The target was a phosphopantetheine-binding protein from Pseudomonadota, or possibly one domain of it: SGEMETALARIWQNLLGLEQVGRHDHFFELGGHSLMIVSLIEELRRLGWQLDVRSVFVTPVLAEMAQAIQRDISAFIVPPNLIPEG

The starting design was a 93-residue minibinder: SIHDEMRAVIAEGSQEAIAKMLRKLLESEELRAVERAPPTKLVRIMLHQKDFFRDVLEEEDKMSPERKRRVFSAANDLLAFFLEFLEEFEAQQ

A model of the two together, with the target as the first chain:
Amino acid sequence: SGEMETALARIWQNLLGLEQVGRHDHFFELGGHSLMIVSLIEELRRLGWQLDVRSVFVTPVLAEMAQAIQRDISAFIVPPNLIPEG
Amino acid sequence: SIHDEMRAVIAEGSQEAIAKMLRKLLESEELRAVERAPPTKLVRIMLHQKDFFRDVLEEEDKMSPERKRRVFSAANDLLAFFLEFLEEFEAQQ
């Protein structure tokens, strides 16, 4: 989705130190290295999404990687409007 | 075989076992064959995974314990995928 691609682009920009990234850019061709992948996945999880580490290597192009992201609906990552009393 | 060794390490999952396996894999004839092959999509994926494995070994002494746990967990997952890709690569030869 557009929201997913936008979020992913911001994460890539921060990790790679780039002012902009395009939807057809390739993570490793832009200078991405393997250990950044751990940070990438953790940032997505903070936003409530999950990405299998395999998908980064198999679908390294931004638009395709964005399609591999899935919503993480575990109770502890669900939006904070849930009331903890029950 | 290196394949059986990878399966055992993946099942064990300890950081020490993973690091030992990565060092062996990076010097293996199986990986050399991948490096010499034409750069098909499969080969390019495997070579990026190799770079991840090399980076893990080169950076492990600099990692906090929490980062090390996360990185080695990812390495173990990638070993499982690398093994699948290696078997596919070898079937094509």

The site was mostly helical. The target's Phe28, Leu35, Val38, Val53, Phe57 and Val58 offered a greasy surface, accompanied by polar Ser34 and Ser39 and charged Glu42, Arg45 and Arg54. The binder met it with its fourth and fifth helices.

All structures and binding effects here were computed, with none measured in a laboratory. Each design was made from the baseline, the best one up to that point. Swapped residues always belong to the binder, and their contact partners to the target.

## Design 1

Leucine 78 went to isoleucine and phenylalanine 81 to tyrosine. Leu78 had rested against Val53 and Phe57, and Phe81 against Arg54. In this binder, the pair severely impaired predicted binding. No reliable pose emerged, so neither the altered branching nor the added hydroxyl could be singled out.

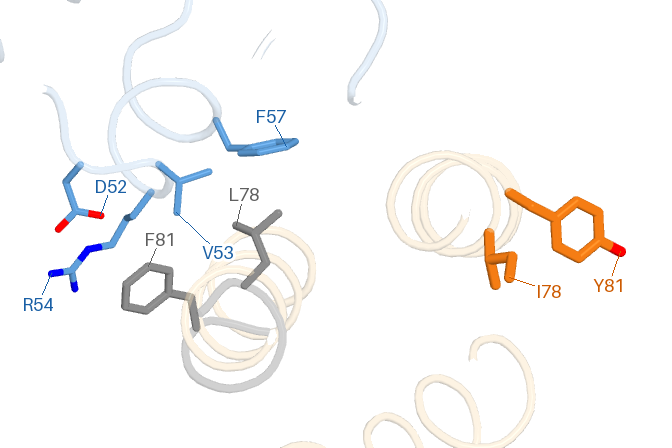
Leucine 78 to isoleucine and phenylalanine 81 to tyrosine on the earlier pose, with old side chains gray, new ones orange, and target Val53, Arg54 and Phe57 blue. These views use one predicted model apiece and draw its polar contacts as dashes; the text follows the consensus of the predictions, so the two can differ.

## Design 2

The swaps were lysine 41 to arginine, arginine 70 to glutamate and phenylalanine 85 to valine. Lys41 had grazed Val58, Arg70 had lain against Glu42, and Phe85 against Val58. Together they increased predicted affinity, giving a new baseline.

Arg41 hydrogen-bonded to Val58's backbone, while the binder's Arg67 gained packing on Val38 and hydrogen bonds to Ser39 and Leu35's backbone. These gains probably outweighed Val85's lack of steady contact and Glu70's proximity to the similarly charged Glu42.

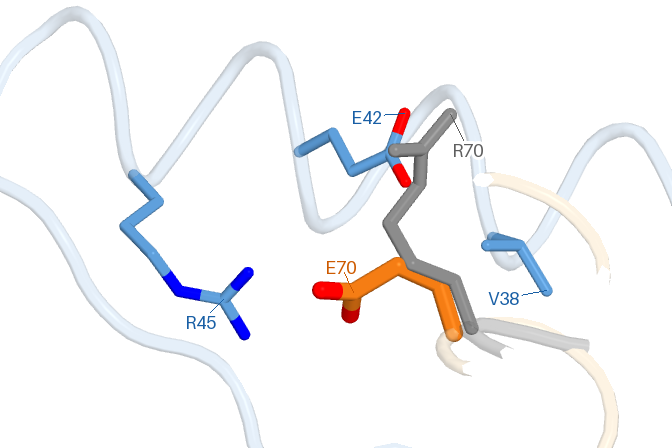
Arginine 70 to glutamate, with target Val38, Glu42 and Arg45.

## Design 3

Arginine 67 went to leucine, glutamate 70 to histidine and leucine 78 to methionine. Besides its new contacts, Arg67 had salt-bridged Glu42, which Glu70 sat near; Leu78 had touched Val53 and Phe57. The swaps badly hurt modelled binding. His70 met Glu42 and Met78 kept both partners, but Leu67 held nothing steadily, suggesting that arginine's polar network was missed.

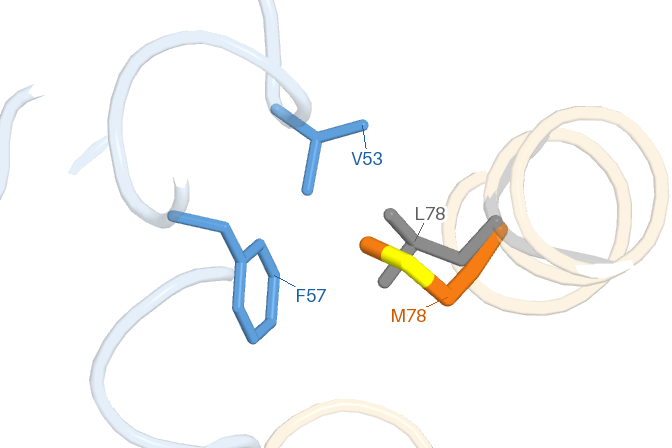
Leucine 78 to methionine on the new pose, with target Val53 and Phe57.

## Design 4

Glutamate 70, near Glu42, went to glutamine, and leucine 78, against Val53 and Phe57, to phenylalanine. The result was predicted to bind far less well than the baseline. Gln70 touched Glu42 and Phe78 additionally reached Ile37, but the binder's Arg67 left Val38. The larger ring may have shifted the helix.

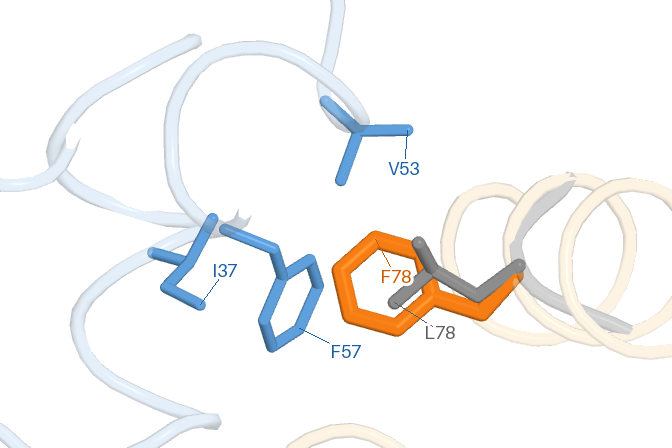
Leucine 78 to phenylalanine on the new pose, with target Ile37, Val53 and Phe57.

## Design 5

Phenylalanine 52 went to leucine, valine 56 to alanine and methionine 63 to phenylalanine. Phe52 had covered Ser34, Leu35 and Val38, with a backbone hydrogen bond to Ser34; the others had only brushed Leu35. Introduced together, they greatly impaired predicted binding. The binder could not be placed with confidence, perhaps for want of Phe52's broad ring.

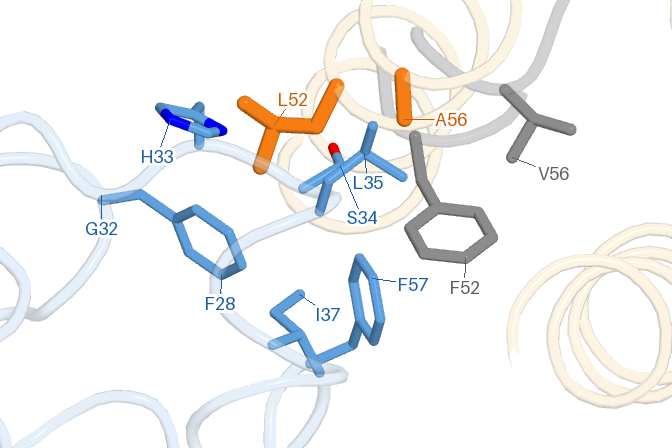
Phenylalanine 52 to leucine and valine 56 to alanine on the earlier pose, with target Ser34, Leu35 and Phe57.

## Design 6

Histidine 48, against Phe28 and Phe57, went to leucine, and aspartate 55, against Leu35, to histidine. Computed affinity fell sharply, leaving no trustworthy pose. His48's flat ring may have suited its aromatic neighbours better than leucine did.

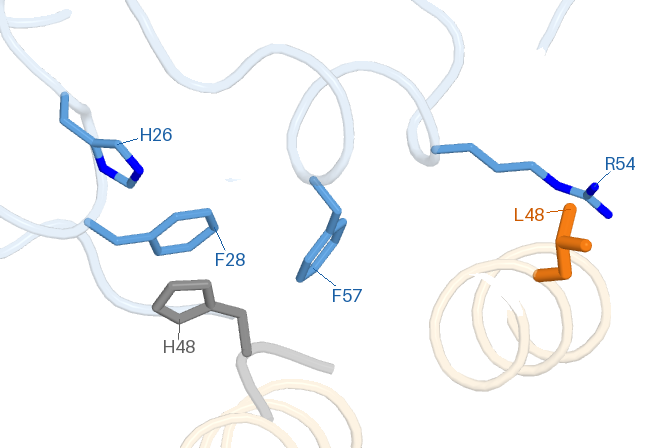
Histidine 48 to leucine on the earlier pose, with target Phe28 and Phe57.

## Design 7

Glutamates 70 and 84 both went to tyrosine. Glu70 had neighboured Glu42, and Glu84 had salt-bridged Arg54. This hurt predicted binding badly. Tyr70 leaned on Glu42, Tyr84 found no steady partner, and the binder's Arg67 lost its bond to Ser39. Giving up these polar links was a plausible cause.

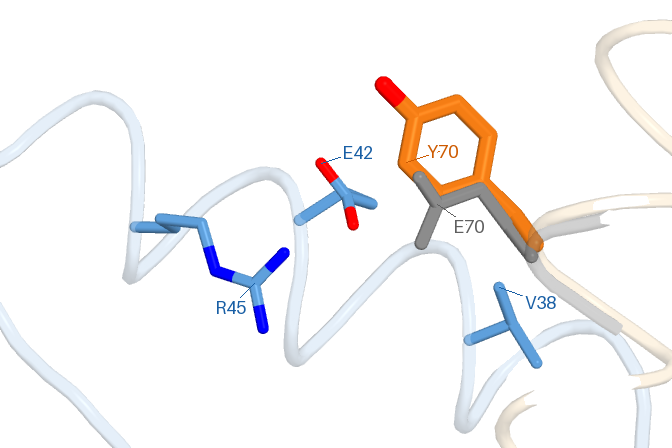
Glutamate 70 to tyrosine, with target Val38, Glu42 and Arg45.

## Design 8

The swaps were valine 56 to glutamate, arginine 67 to asparagine and glutamate 70 to tryptophan. Val56 had skimmed Leu35, Arg67 had engaged Leu35, Val38, Ser39 and Glu42, and Glu70 had sat near Glu42. Expected binding was far inferior to the baseline's. The pose was uncertain, but short, neutral asparagine probably could not replace arginine's reach and charge.

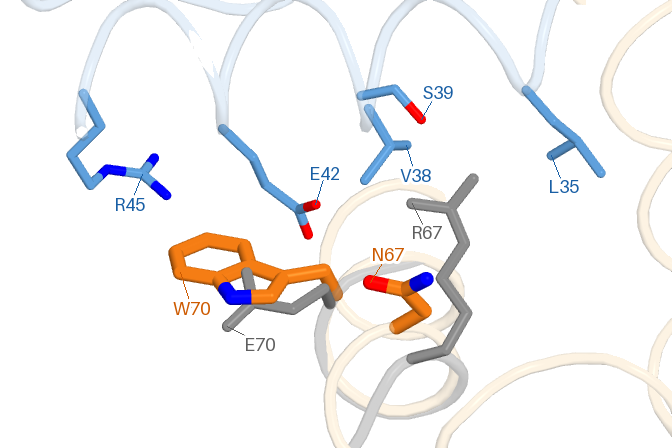
Arginine 67 to asparagine and glutamate 70 to tryptophan on the earlier pose, with target Leu35, Ser39 and Glu42.

## Design 9

Alanine 74 went to leucine and alanine 80 to glutamate. Ala74 had scarcely reached Val38 and Val53, and Ala80 had just grazed Arg54. In this binder, the pair improved predicted binding and was carried forward.

Leu74 nestled against Val38, Ile41 and Val53, and Glu80 salt-bridged Arg54. Filling a hydrophobic gap and pairing opposite charges apparently more than repaid the loss of two hydrogen bonds from the binder's Arg67.

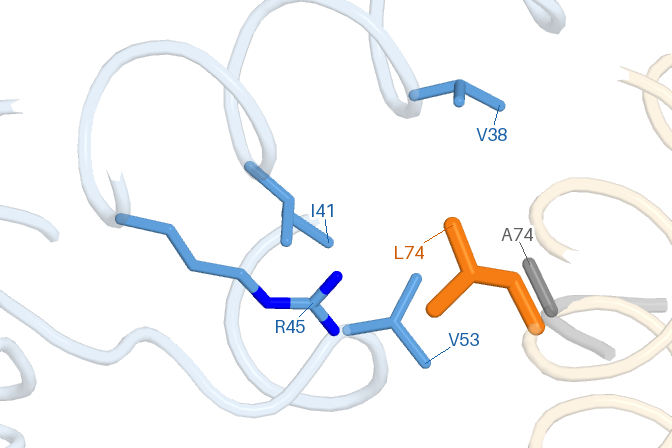
Alanine 74 to leucine, with target Val38, Ile41 and Val53.

## Design 10

Histidine 48 went to methionine, leucine 74 to isoleucine and aspartate 77 to asparagine. His48 had touched Phe28 and Phe57, Leu74 its three hydrophobic partners, and Asp77, lightly, Val53 and Arg54. Predicted affinity dropped steeply. No dependable pose explained why, though losing a ring or moving a branch could have spoiled the fit.

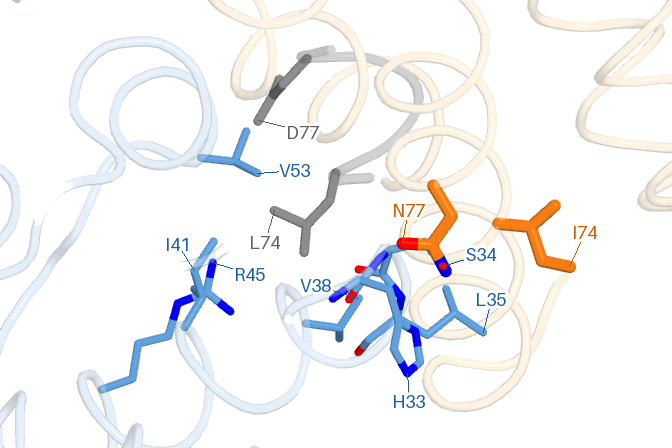
Leucine 74 to isoleucine and aspartate 77 to asparagine on the earlier pose, with target Val38, Ile41 and Val53.

## Design 11

Aspartate 77, brushing Val53 and Arg54, went to glutamate, and leucine 78, against Val53 and Phe57, to glutamine. The swaps greatly hurt computed binding. Glu77 approached the negative Asp52, and Gln78 put a polar amide against leucine's greasy partners, both probably unfavourable. The binder's Leu74 also lost Ile41, and its Glu80 lost the Arg54 bridge.

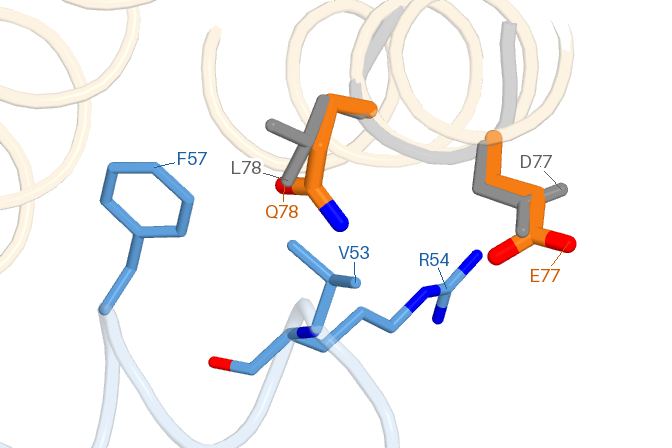
Aspartate 77 to glutamate and leucine 78 to glutamine, with target Val53, Arg54 and Phe57.

## Design 12

Arginine 41 and aspartate 77 both went to methionine. Arg41 had bonded to Val58's backbone, while Asp77 had skimmed Val53 and Arg54. Predicted binding ended up far below the baseline's. Met41 touched Pro84 instead, and Met77 hardly reached Val53. Methionine's side chain cannot donate a hydrogen bond, which likely contributed.

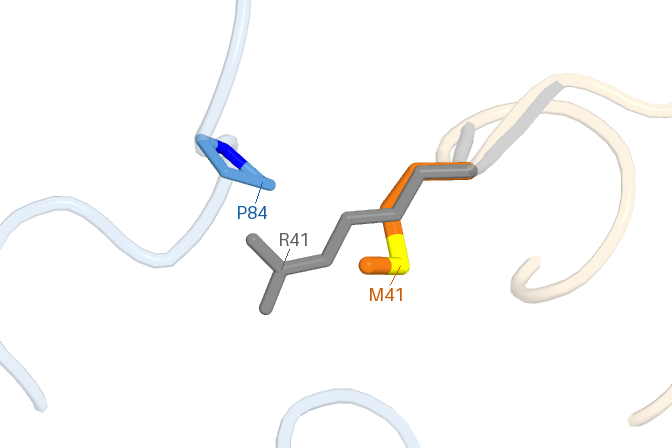
Arginine 41 to methionine on the new pose, with target Pro84.

## Design 13

Glutamine 49, against Phe57, went to isoleucine, and valine 85, without a steady partner, to leucine. Introducing them improved modelled binding, and this became the baseline. Ile49 still touched Phe57, and Leu85 remained unengaged. The unchanged contacts did not explain the gain, though hydrophobic isoleucine may have suited the aromatic ring better.

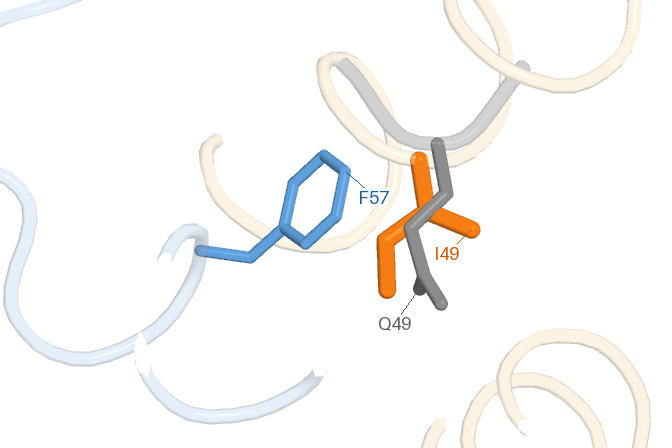
Glutamine 49 to isoleucine, with target Phe57.

## Design 14

Isoleucine 45 went to glycine, aspartate 51 to asparagine and aspartate 77 to glutamine. Ile45 had covered Phe57 and Val58, Asp51 had made a backbone hydrogen bond with Ser34, and Asp77 had grazed Val53 and Arg54. The swaps decreased predicted affinity.

Gly45 only brushed Phe57, Asn51 lost steady contact, and the binder's Phe52 and Glu84 let go of Phe57 and Arg54, respectively. Gln77's packing on Val53 and a new bond from binder Asp55 to Ser34 seemingly could not compensate.

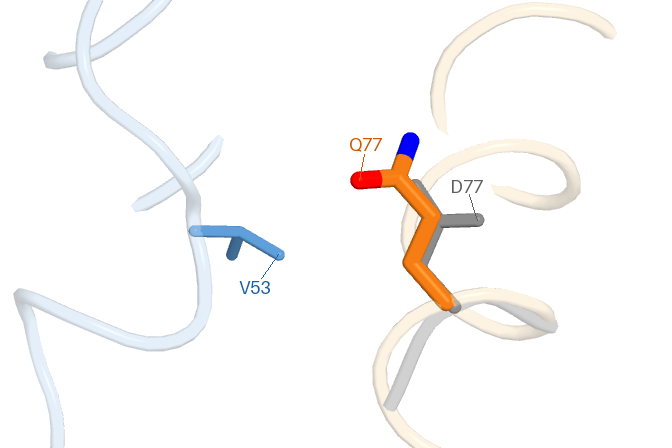
Aspartate 77 to glutamine, with target Val53.

## Design 15

The swaps were aspartate 51 to methionine, phenylalanine 52 to serine and arginine 67 to tryptophan. Asp51 and Phe52 had bonded to Ser34, Phe52 had also covered Val38 and Phe57, and Arg67 had bridged Glu42. Predicted binding suffered heavily. Met51 disengaged, Ser52 kept only Ser34, and Trp67 lay against Val38. Lost packing and salt bridges, including one from binder Glu70 to Arg45, probably shared the blame.

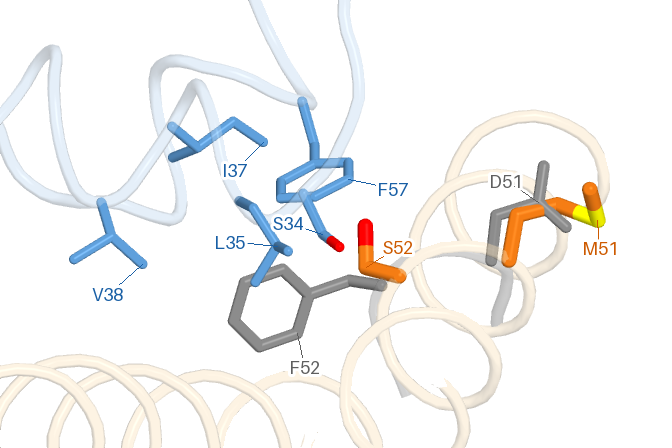
Aspartate 51 to methionine and phenylalanine 52 to serine, with target Ser34, Val38 and Phe57.

## Design 16

Arginine 41 went to glutamate, phenylalanine 52 to arginine and aspartate 55 to threonine. Arg41 had bonded to Val58, Phe52 had spanned Ser34, Val38 and Phe57, and Asp55 had touched Ser34 and Leu35. This design was expected to bind far worse than the baseline. It had no convincing pose, possibly because a charge had replaced a ring facing hydrophobic residues.

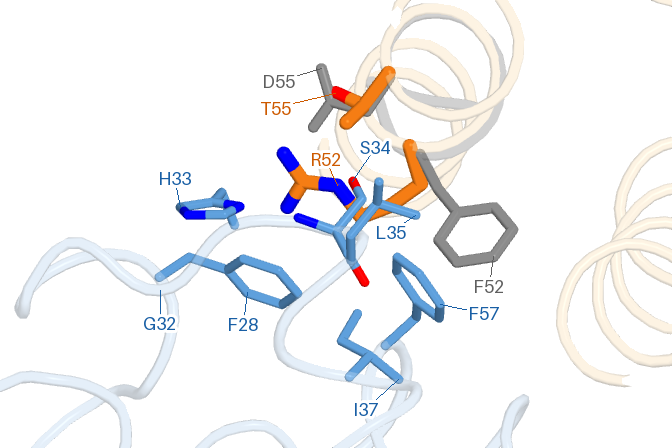
Phenylalanine 52 to arginine and aspartate 55 to threonine on the earlier pose, with target Ser34, Leu35 and Phe57.

## Design 17

Isoleucine 49 went to methionine, phenylalanine 52 to asparagine and phenylalanine 81 to tryptophan. Ile49 had touched Phe57; Phe52 had met Ser34, Val38 and Phe57; and Phe81 had met Arg54 and Val58. Together the swaps severely impaired predicted binding. Met49 kept Phe57 and Trp81 gained it, but Asn52 lost Val38, binder Ile45 lost Phe57, and binder Glu70 lost its Arg45 bridge. Removing Phe52's ring was again a plausible cause.

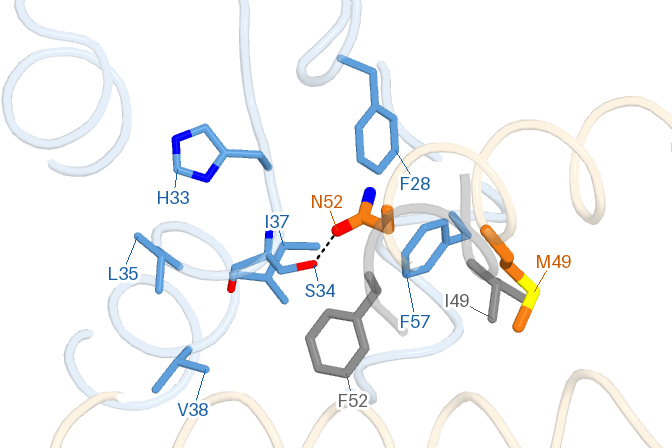
Isoleucine 49 to methionine and phenylalanine 52 to asparagine, with target Ser34, Val38 and Phe57.

## What the predictions favored

Design 13 was the best overall, with a confidently modelled interface and far better predicted binding than the start. It carried Arg41, Ile49, Glu70, Leu74, Glu80 and Leu85.

Its sequence was: SIHDEMRAVIAEGSQEAIAKMLRKLLESEELRAVERAPPTRLVRIMLHIKDFFRDVLEEEDKMSPERKREVFSLANDLLEFFLELLEEFEAQQ

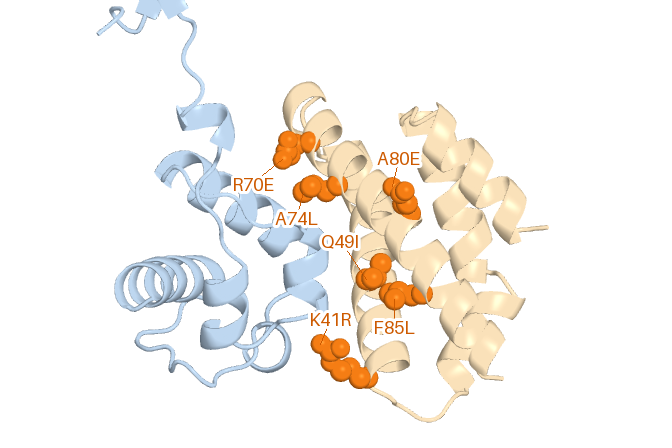
The final complex, with the target pale blue, the binder pale orange and side chains differing from the start as orange spheres.

Because swaps always came in groups, preferences at single positions remained inferences. The predictions favored a closely fitted, largely hydrophobic centre: the binder's Ile45, His48, Ile49, Phe52 and Leu78 around target Phe57, its Leu74 against target Val38, Ile41 and Val53, and its Phe81 against target Arg54 and Val58. Around that, they favored long, charged binder side chains, with Arg41 reaching Val58's backbone, Arg67 pairing with Glu42, Glu70 with Arg45, and Glu80 and Glu84 with Arg54.

The swaps to avoid were those that stripped out these charged side chains or reshaped the centre. Every design that replaced the binder's His48, Phe52 or Leu78 was predicted to bind far worse, even when the substitute was hydrophobic.